Scientist: The target is an AraC family transcriptional regulator from Pseudomonas: MENEHQDSAQRSAPAVTGGLAPWRLELVKQQILTDLSKKISVPELAQSCALSRSHFSRAFKRSTGMSPQDWIRHQRIAQAQQLIQHSSLTLTQISAECGFFDQAHFSHMFTKTAGTNPAIWRFQALAAVVA

The starting binder is a nanobody: QVQLQESGGGLVQAGGSLRLSCAASGNTSSIDYTGWYRQAPGKEREFVAGISGDSTNYADSVKGRFTISRDNAKNTVYLQMNSLKPEDTAVYYCAAWSDDTGSSYWGQGTQVTVSS

Structure prediction before any mutation:
């Protein structure tokens, strides 16, 4: 029932009160990062931790500083930036690769996060490399 | 699960105005993004306007004429359409993206017809 040895194996990383155990947090992050292009369901992530959806979201936020949904979106935008800089994919292809609803949704969320639209951001990123 | 119901479509003369409504019900607290799309006969569906929090964006063809807004108390997103043109004639759909489920949801659509 209780697993004291499991808890002690994770003492190298400090636990956050009301958060996820560090080993659990890393498994959830790996589960999310396995394929950002896929549908990711917060209720299913919570179920994998044997937590209610609301408890999981609160614990995840305690551990990471942001909700699971915000964390997932942040990772998708970061992957999109990598693909813009390091591939020849179109913005439509990048949108699908990063799990956004469509290119309009992707552009909207990218602009909200990065401050400029993806096409301008690509141009600025390429100009910075030359400098 | 989220259900979306559009309303406010109809027949209007060129230069006129309409306001479309997209009422959301069900698990609405997880909706992060709502967009309006339109499809004219024989054409592909195209993006019109989107809203996420206070942030909005618009297709170039409607900028300055259409305004998207949200009433959180009513769980309703509006599309105010001014200076309507015959080329705005289409079935208008609202769509929502749920951060909670990773899913999109679509309304049934409302017809807008702009006569010359």
């Amino acid at each position: 029932m209780e697993n004291e040895h499991q808890d002690s194996a994770q003492r190298s990383a400090p636990a956050v009160t009301g958060g996820l155990a560090p080993w659990r947090l890393e498994l959830v992050k790996q589960q999310i990062l396995t394929d950002l292009s896929k549908k990711i369901s917060v209720p299913e992530l919570a179920q994998s931790c044997a937590l209610s959806r609301s408890h999981f979201s609160r614990a995840f936020k305690r551990s990471t500083g942001m909700s699971p949904q915000d964390w997932i979106r942040h990772q998708r935008i970061a992957q999109a930036q990598q693909l813009i800089q390091h591939s020849s994919l179109t913005l439509t292809q990048i949108s699908a690769e990063c799990g956004f609803f469509d290119q309009a949704h992707f552009s909207h969320m990218f602009t909200k996060t990065a401050g400029t639209n993806p096409a301008i951001w690509r141009f600025q990123a390429l100009a910075a490399v030359v400098a | 699960q989220v259900q979306l119901q559009e309303s406010g479509g109809g027949l209007v003369q060129a230069g006129g105005s309409l306001r479309l409504s997209c009422a959301a019900s069900g698990n609405t607290s997880s909706i992060d993004y709502t967009g309006w799309y339109r499809q004219a006969p024989g054409k592909e569906r195209e993006f019109v306007a989107g809203i996420s929090g206070d942030s909005t964006n618009y297709a170039d063809s409607v900028k300055g004429r259409f305004t998207i807004s949200r009433d959180n108390a009513k769980n309703t997103v509006y599309l105010q359409m001014n200076s309507l043109k015959p080329e705005d004639t289409a079935v208008y759909y609202c769509a929502a993206w749920s951060d909670d489920t990773g899913s999109s949801y679509w309304g049934q659509g409302t017809q807008v017809t702009v006569s010359s």

Numbering is sequential along each chain, with no antibody scheme. Where do they meet?

Colleague: On target helices and adjoining loops. The binder's framework and CDR3 surround target F101, CDR1 and CDR2 face the target helix bearing H105 and H108, and CDR3 also reaches target V42 and R73. All structures and binding effects here are a model's presumably reasonable guesses, not measurements.

Scientist: The first step changes binder S104, which rests against target F101. Is S104P predicted to gain binding?

Colleague: No, it loses heavily, and no reliable pose emerges. Proline may distort the backbone beside that ring.

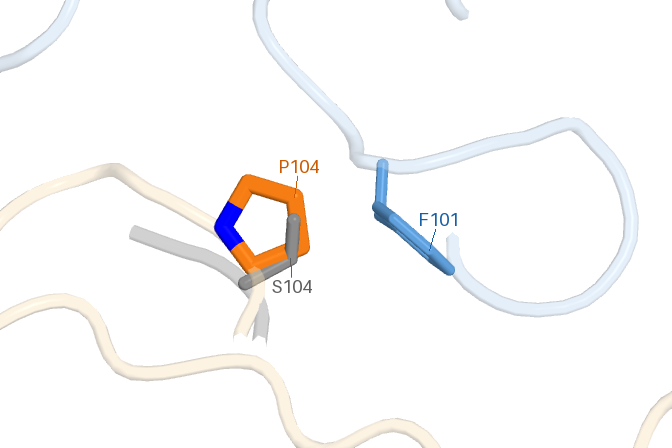
S104P beside target F101, with the old side chain gray, the new one orange and target residues blue. These views use one predicted model apiece and draw its polar contacts as dashes; only those that persist from model to model count as bonds in the text.

Scientist: Take S55D+T101G. Binder S55 hydrogen-bonds to target H108 and touches K112, while binder T101 grazes target K39, I40 and S41. Is that favourable?

Colleague: No, the prediction is strongly unfavourable, with no dependable placement. Disturbed hydrogen bonds or a floppier CDR3 could be responsible.

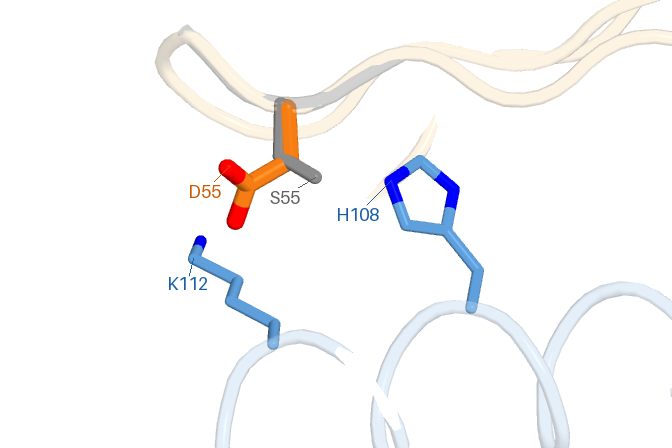
S55D overlaid on the earlier pose, with target H108 and K112.

Scientist: Binder D32 skims target M109, and binder Y33 lies against target H105, H108 and M109. D32E+Y33L would impair recognition: true?

Colleague: True, predicted recognition falls sharply and the pose becomes uncertain. Losing the aromatic ring is a plausible cause, though the changes aren't separated.

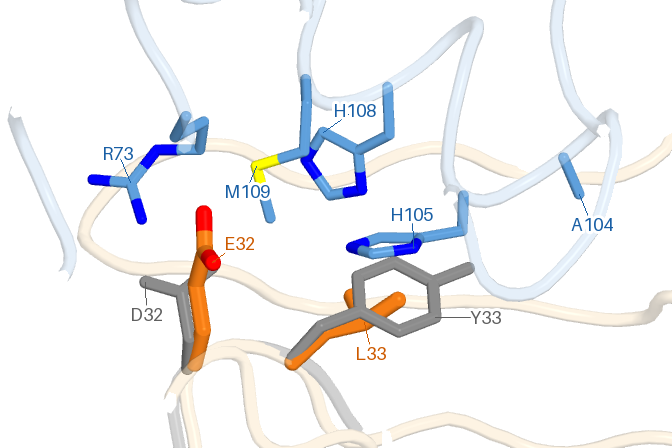
D32E+Y33L overlaid on the earlier pose, near target H105, H108 and M109.

Scientist: Binder G102 scarcely reaches target K39 and I40. Should G102Q count as a gain?

Colleague: No, a large loss is predicted, without a trustworthy pose. Glycine's flexibility may help this version of the loop; its faint contacts explain little.

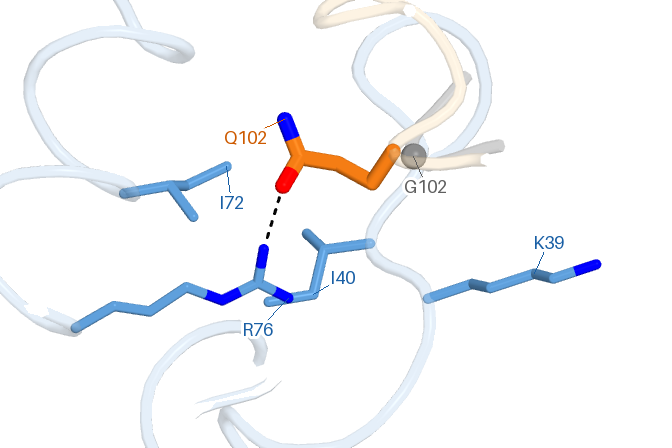
G102Q near target K39, I40, I72 and R76.

Scientist: Binder N57 hydrogen-bonds to target H108, and binder Y58 has no lasting contact. Binder D100 pairs backbones with target V42 and forms a salt bridge with target R53. Is N57L+Y58S+D100Y favourable?

Colleague: Yes, it is predicted to be, and becomes the working design, the base for further changes. Binder L57 rests on target H108, while the new serine stays unengaged. Binder Y100 keeps the backbone bond and trades the salt bridge for packing against target V42, P43 and Q69. That broader contact may help, but no change earns individual credit.

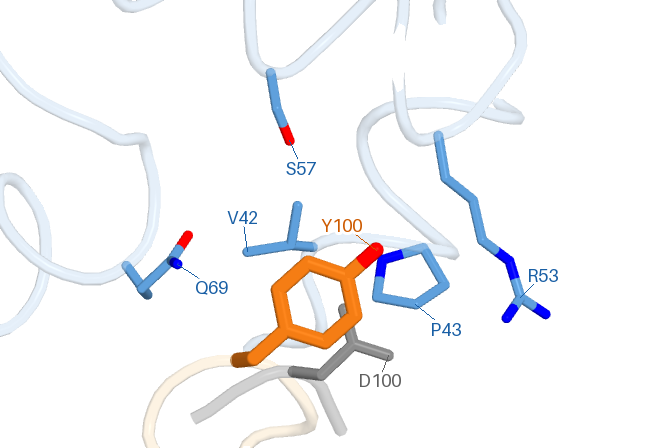
D100Y among target V42, P43, R53 and Q69.

Scientist: Now binder Y33 touches target H105, binder S52 hydrogen-bonds to target K112, and binder S103 brushes target K39. Would Y33D+S52N+S103Y impair recognition?

Colleague: Yes, severely in the model, leaving no credible pose. Aspartate may be a poor substitute for a ring against the helix, although the other changes could contribute.

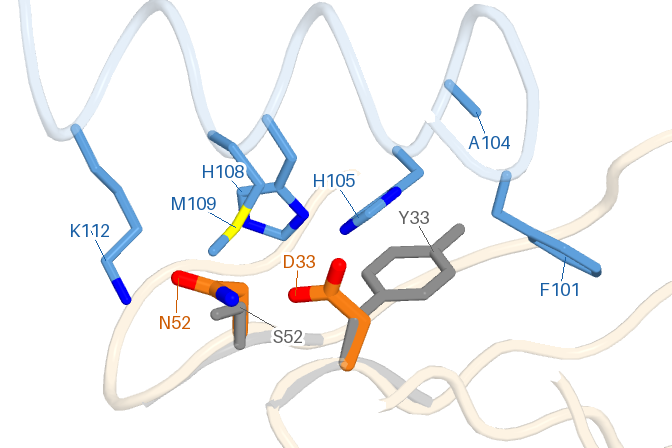
Y33D+S52N overlaid on the earlier pose, near target H105, H108 and K112.

Scientist: Binder T101 still only grazes target K39, I40 and S41. Is T101Y a gain-of-binding variant?

Colleague: Yes, it gains predicted binding and joins the working design. Binder Y101 settles against target P43. Aromatic rings pack well on proline, which probably explains the gain.

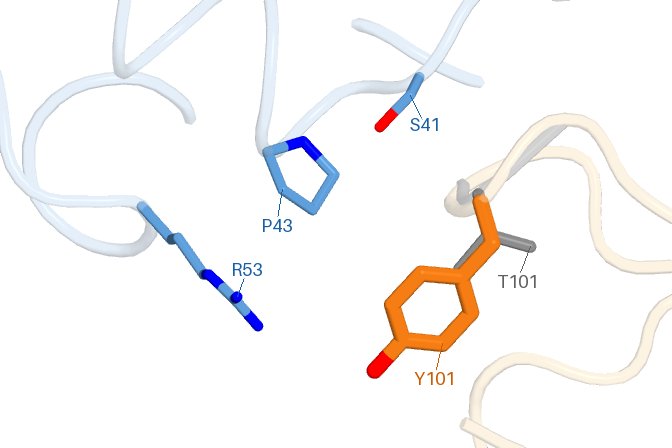
T101Y beside target S41, P43 and R53.

Scientist: Binder L57 contacts target A104 and H108. Binder D99 touches target Q69 and forms a salt bridge with R73. Could you say whether L57Y+D99E is favourable?

Colleague: It is predicted to be unfavourable. Binder Y57 retains only target H108. Binder E99 touches target Q69, I72 and R76, moving the salt bridge to R76, and binder Y100 loses target Q69. The longer acid may unsettle the loop, or the tyrosine may fit less well.

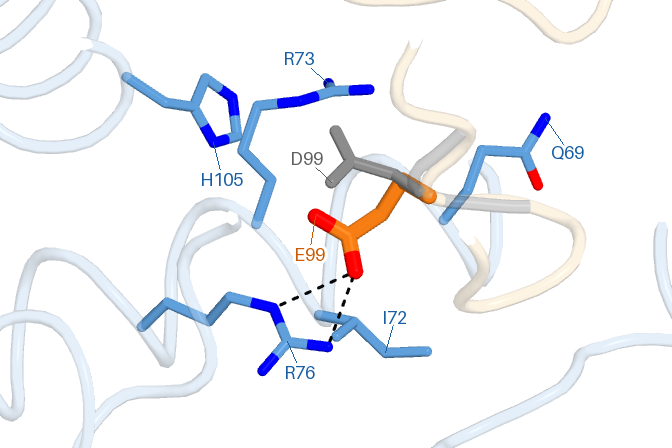
D99E among target Q69, I72, R73 and R76.

Scientist: Binder Y33 currently meets target F101, H105 and H108. Suppose I say Y33I impairs recognition. True?

Colleague: True, the computed loss is large, with no reliable pose. This isolates the position, suggesting that a branched aliphatic side chain cannot replace a broad, flat ring there.

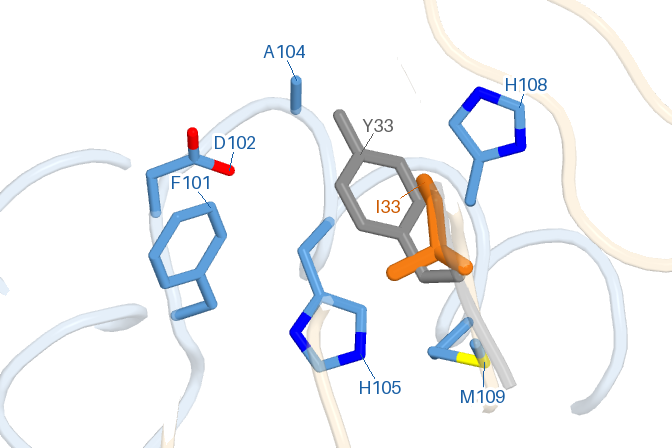
Y33I overlaid on the earlier pose, near target F101, H105 and H108.

Scientist: Binder W97 lies against target F101 and H105. Binder D32 skims target M109, and binder G102 skims target K39 and I40. Does D32Y+W97E+G102Y gain binding?

Colleague: No, predicted binding drops steeply, and placement is uncertain. Putting a charge where tryptophan covers target F101 looks costly, though it shares the step with two other changes.

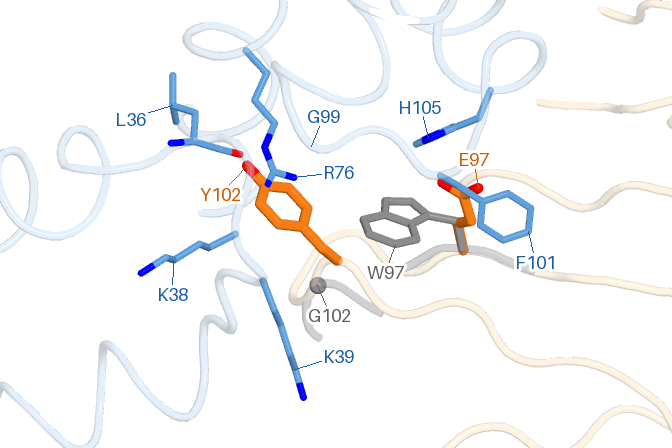
W97E+G102Y overlaid on the earlier pose, near target K39, F101 and H105.

Scientist: Binder D99 holds target Q69 and R73, while binder Y100 contacts target V42, P43 and Q69. Is the swap D99Y+Y100D favourable?

Colleague: No, it is modelled as very unfavourable, without a convincing pose. The loop's composition is unchanged, so the placement of acid and ring apparently matters.

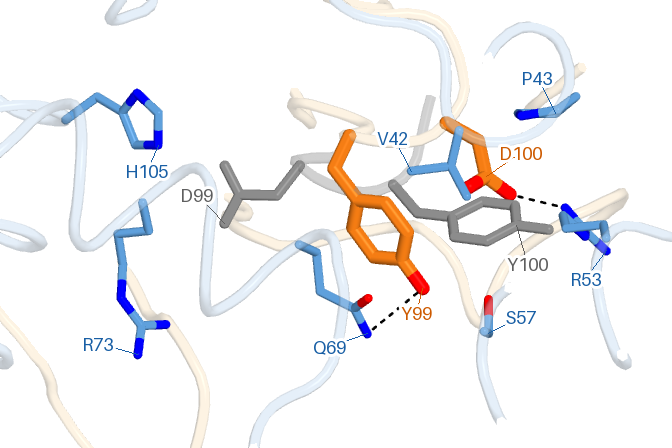
D99Y+Y100D near target V42, P43, Q69 and R73.

Scientist: Binder L57 touches target A104 and H108, binder Y101 meets target P43, and binder G102 brushes target K39 and I40. L57F+Y101I+G102Q would impair recognition: true?

Colleague: True, predicted recognition declines. Binder F57 and I101 keep those partners, and binder Q102 packs against target K39 and I40 and hydrogen-bonds to R76, so glutamine can fit here. However, target H108 loses its packing with binder S52 and a hydrogen bond from binder S55. Those losses, or the missing tyrosine ring, may outweigh the additions.

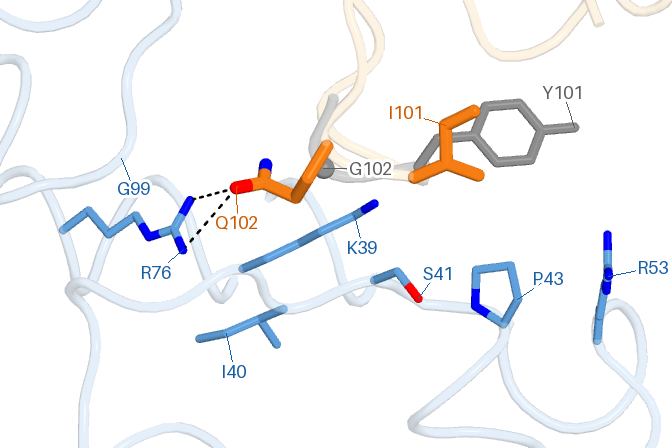
Y101I+G102Q near target K39, I40, P43 and R76.

Scientist: Binder G50 grazes target H108, binder S52 rests against it, and binder A95 touches target F101. Should G50Y+S52E+A95N be considered a gain?

Colleague: No, expected binding is far poorer, and no pose is dependable. All three residues grow, so crowding is a reasonable guess.

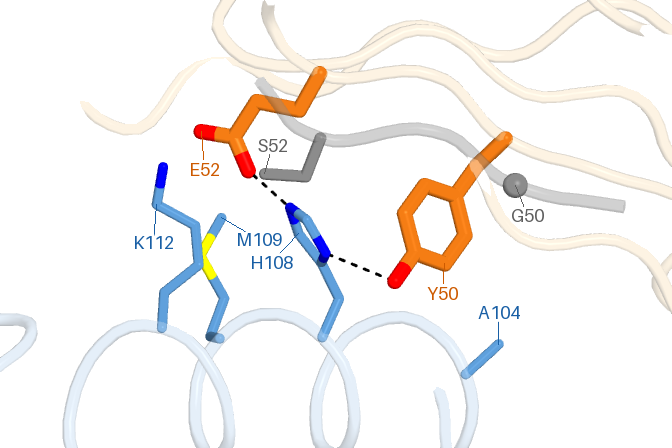
G50Y+S52E near target A104, H108, M109 and K112.

Scientist: Binder Y33 contacts target F101, H105 and H108, and binder L57 contacts target A104 and H108. Is Y33W+L57I favourable?

Colleague: Yes, the prediction is favourable, and both enter the working design. Binder W33 covers target A104, H105 and H108. Binder I57 keeps only target H108, against which binder S52 no longer packs. The larger ring may cover the helix better, though isoleucine could share the credit.

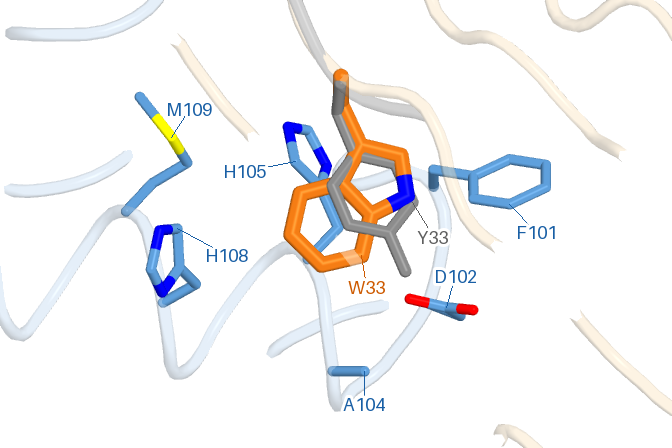
Y33W beside target F101, A104, H105 and H108.

Scientist: Binder D99 still touches target Q69 and pairs with R73. Is it true that D99Y alone would impair recognition?

Colleague: True, modelled recognition weakens. Binder Y99 lies against target Q69, R73 and H105, but the salt bridge is gone. Extra packing apparently doesn't repay the lost charge pairing.

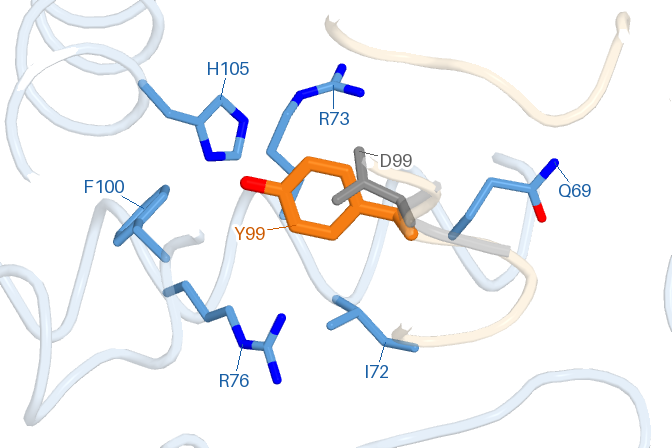
D99Y among target Q69, R73 and H105.

Scientist: Binder S55 has a backbone hydrogen bond with target H108, which binder T56 hardly reaches. Does S55I+T56L gain binding?

Colleague: No, the predicted loss is large. Binder I55 touches target H108 without that bond, and binder L56 finds no stable partner. Binder S52 now packs against and hydrogen-bonds to target H108, giving up a hydrogen bond to target K112. Rearranging this polar network may be the cost.

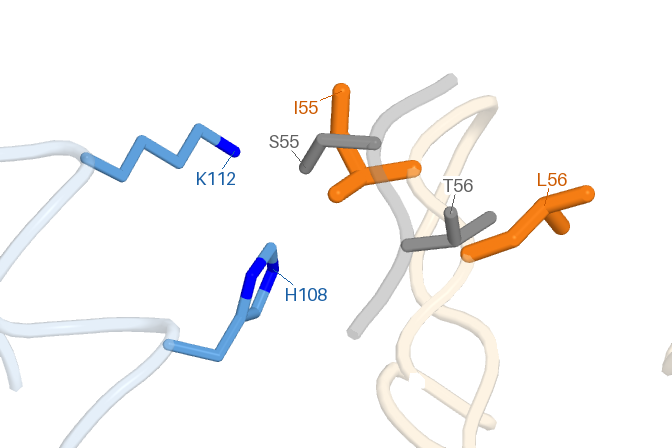
S55I+T56L beside target H108 and K112.

Scientist: Which design comes out best overall?

Colleague: The one carrying Y33W+N57I+Y58S+D100Y+T101Y. It is predicted to bind far better than the start, with a confidently modelled interface.

Its sequence is: QVQLQESGGGLVQAGGSLRLSCAASGNTSSIDWTGWYRQAPGKEREFVAGISGDSTISADSVKGRFTISRDNAKNTVYLQMNSLKPEDTAVYYCAAWSDYYGSSYWGQGTQVTVSS

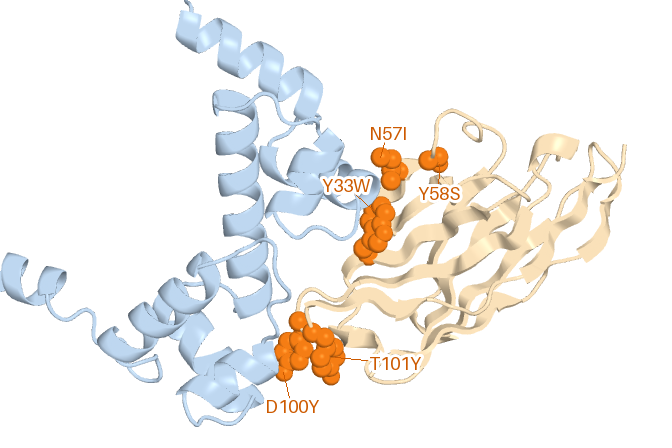
The final complex, with the target pale blue, the binder pale orange and side chains that differ from the start as orange spheres.

Scientist: So what does this target want from a binder?

Colleague: The predictions favour aromatic packing with a few polar anchors. Target F101 stays surrounded by binder Y37, A95, W97, S104 and W106. The target helix around H105 and H108 suits a ring at binder position 33, with tryptophan there and isoleucine at 57 the best pairing seen. Binder tyrosines at 100 and 101 cover target V42 and P43, though only the benefit at 101 is isolated. The favoured anchors are binder D99 for target R73, and binder S52 and S55 for target K112 and H108 respectively.

On the binder, the predictions argue against isoleucine at 33, tyrosine at 99, glutamine at 102 and proline at 104. Less directly, combined changes warn against other non-aromatic residues at 33, a charge at 97, and bulkier residues at 50, 52, 55 or 95. Added contacts alone do not ensure better predicted binding, especially when they displace one of those anchors.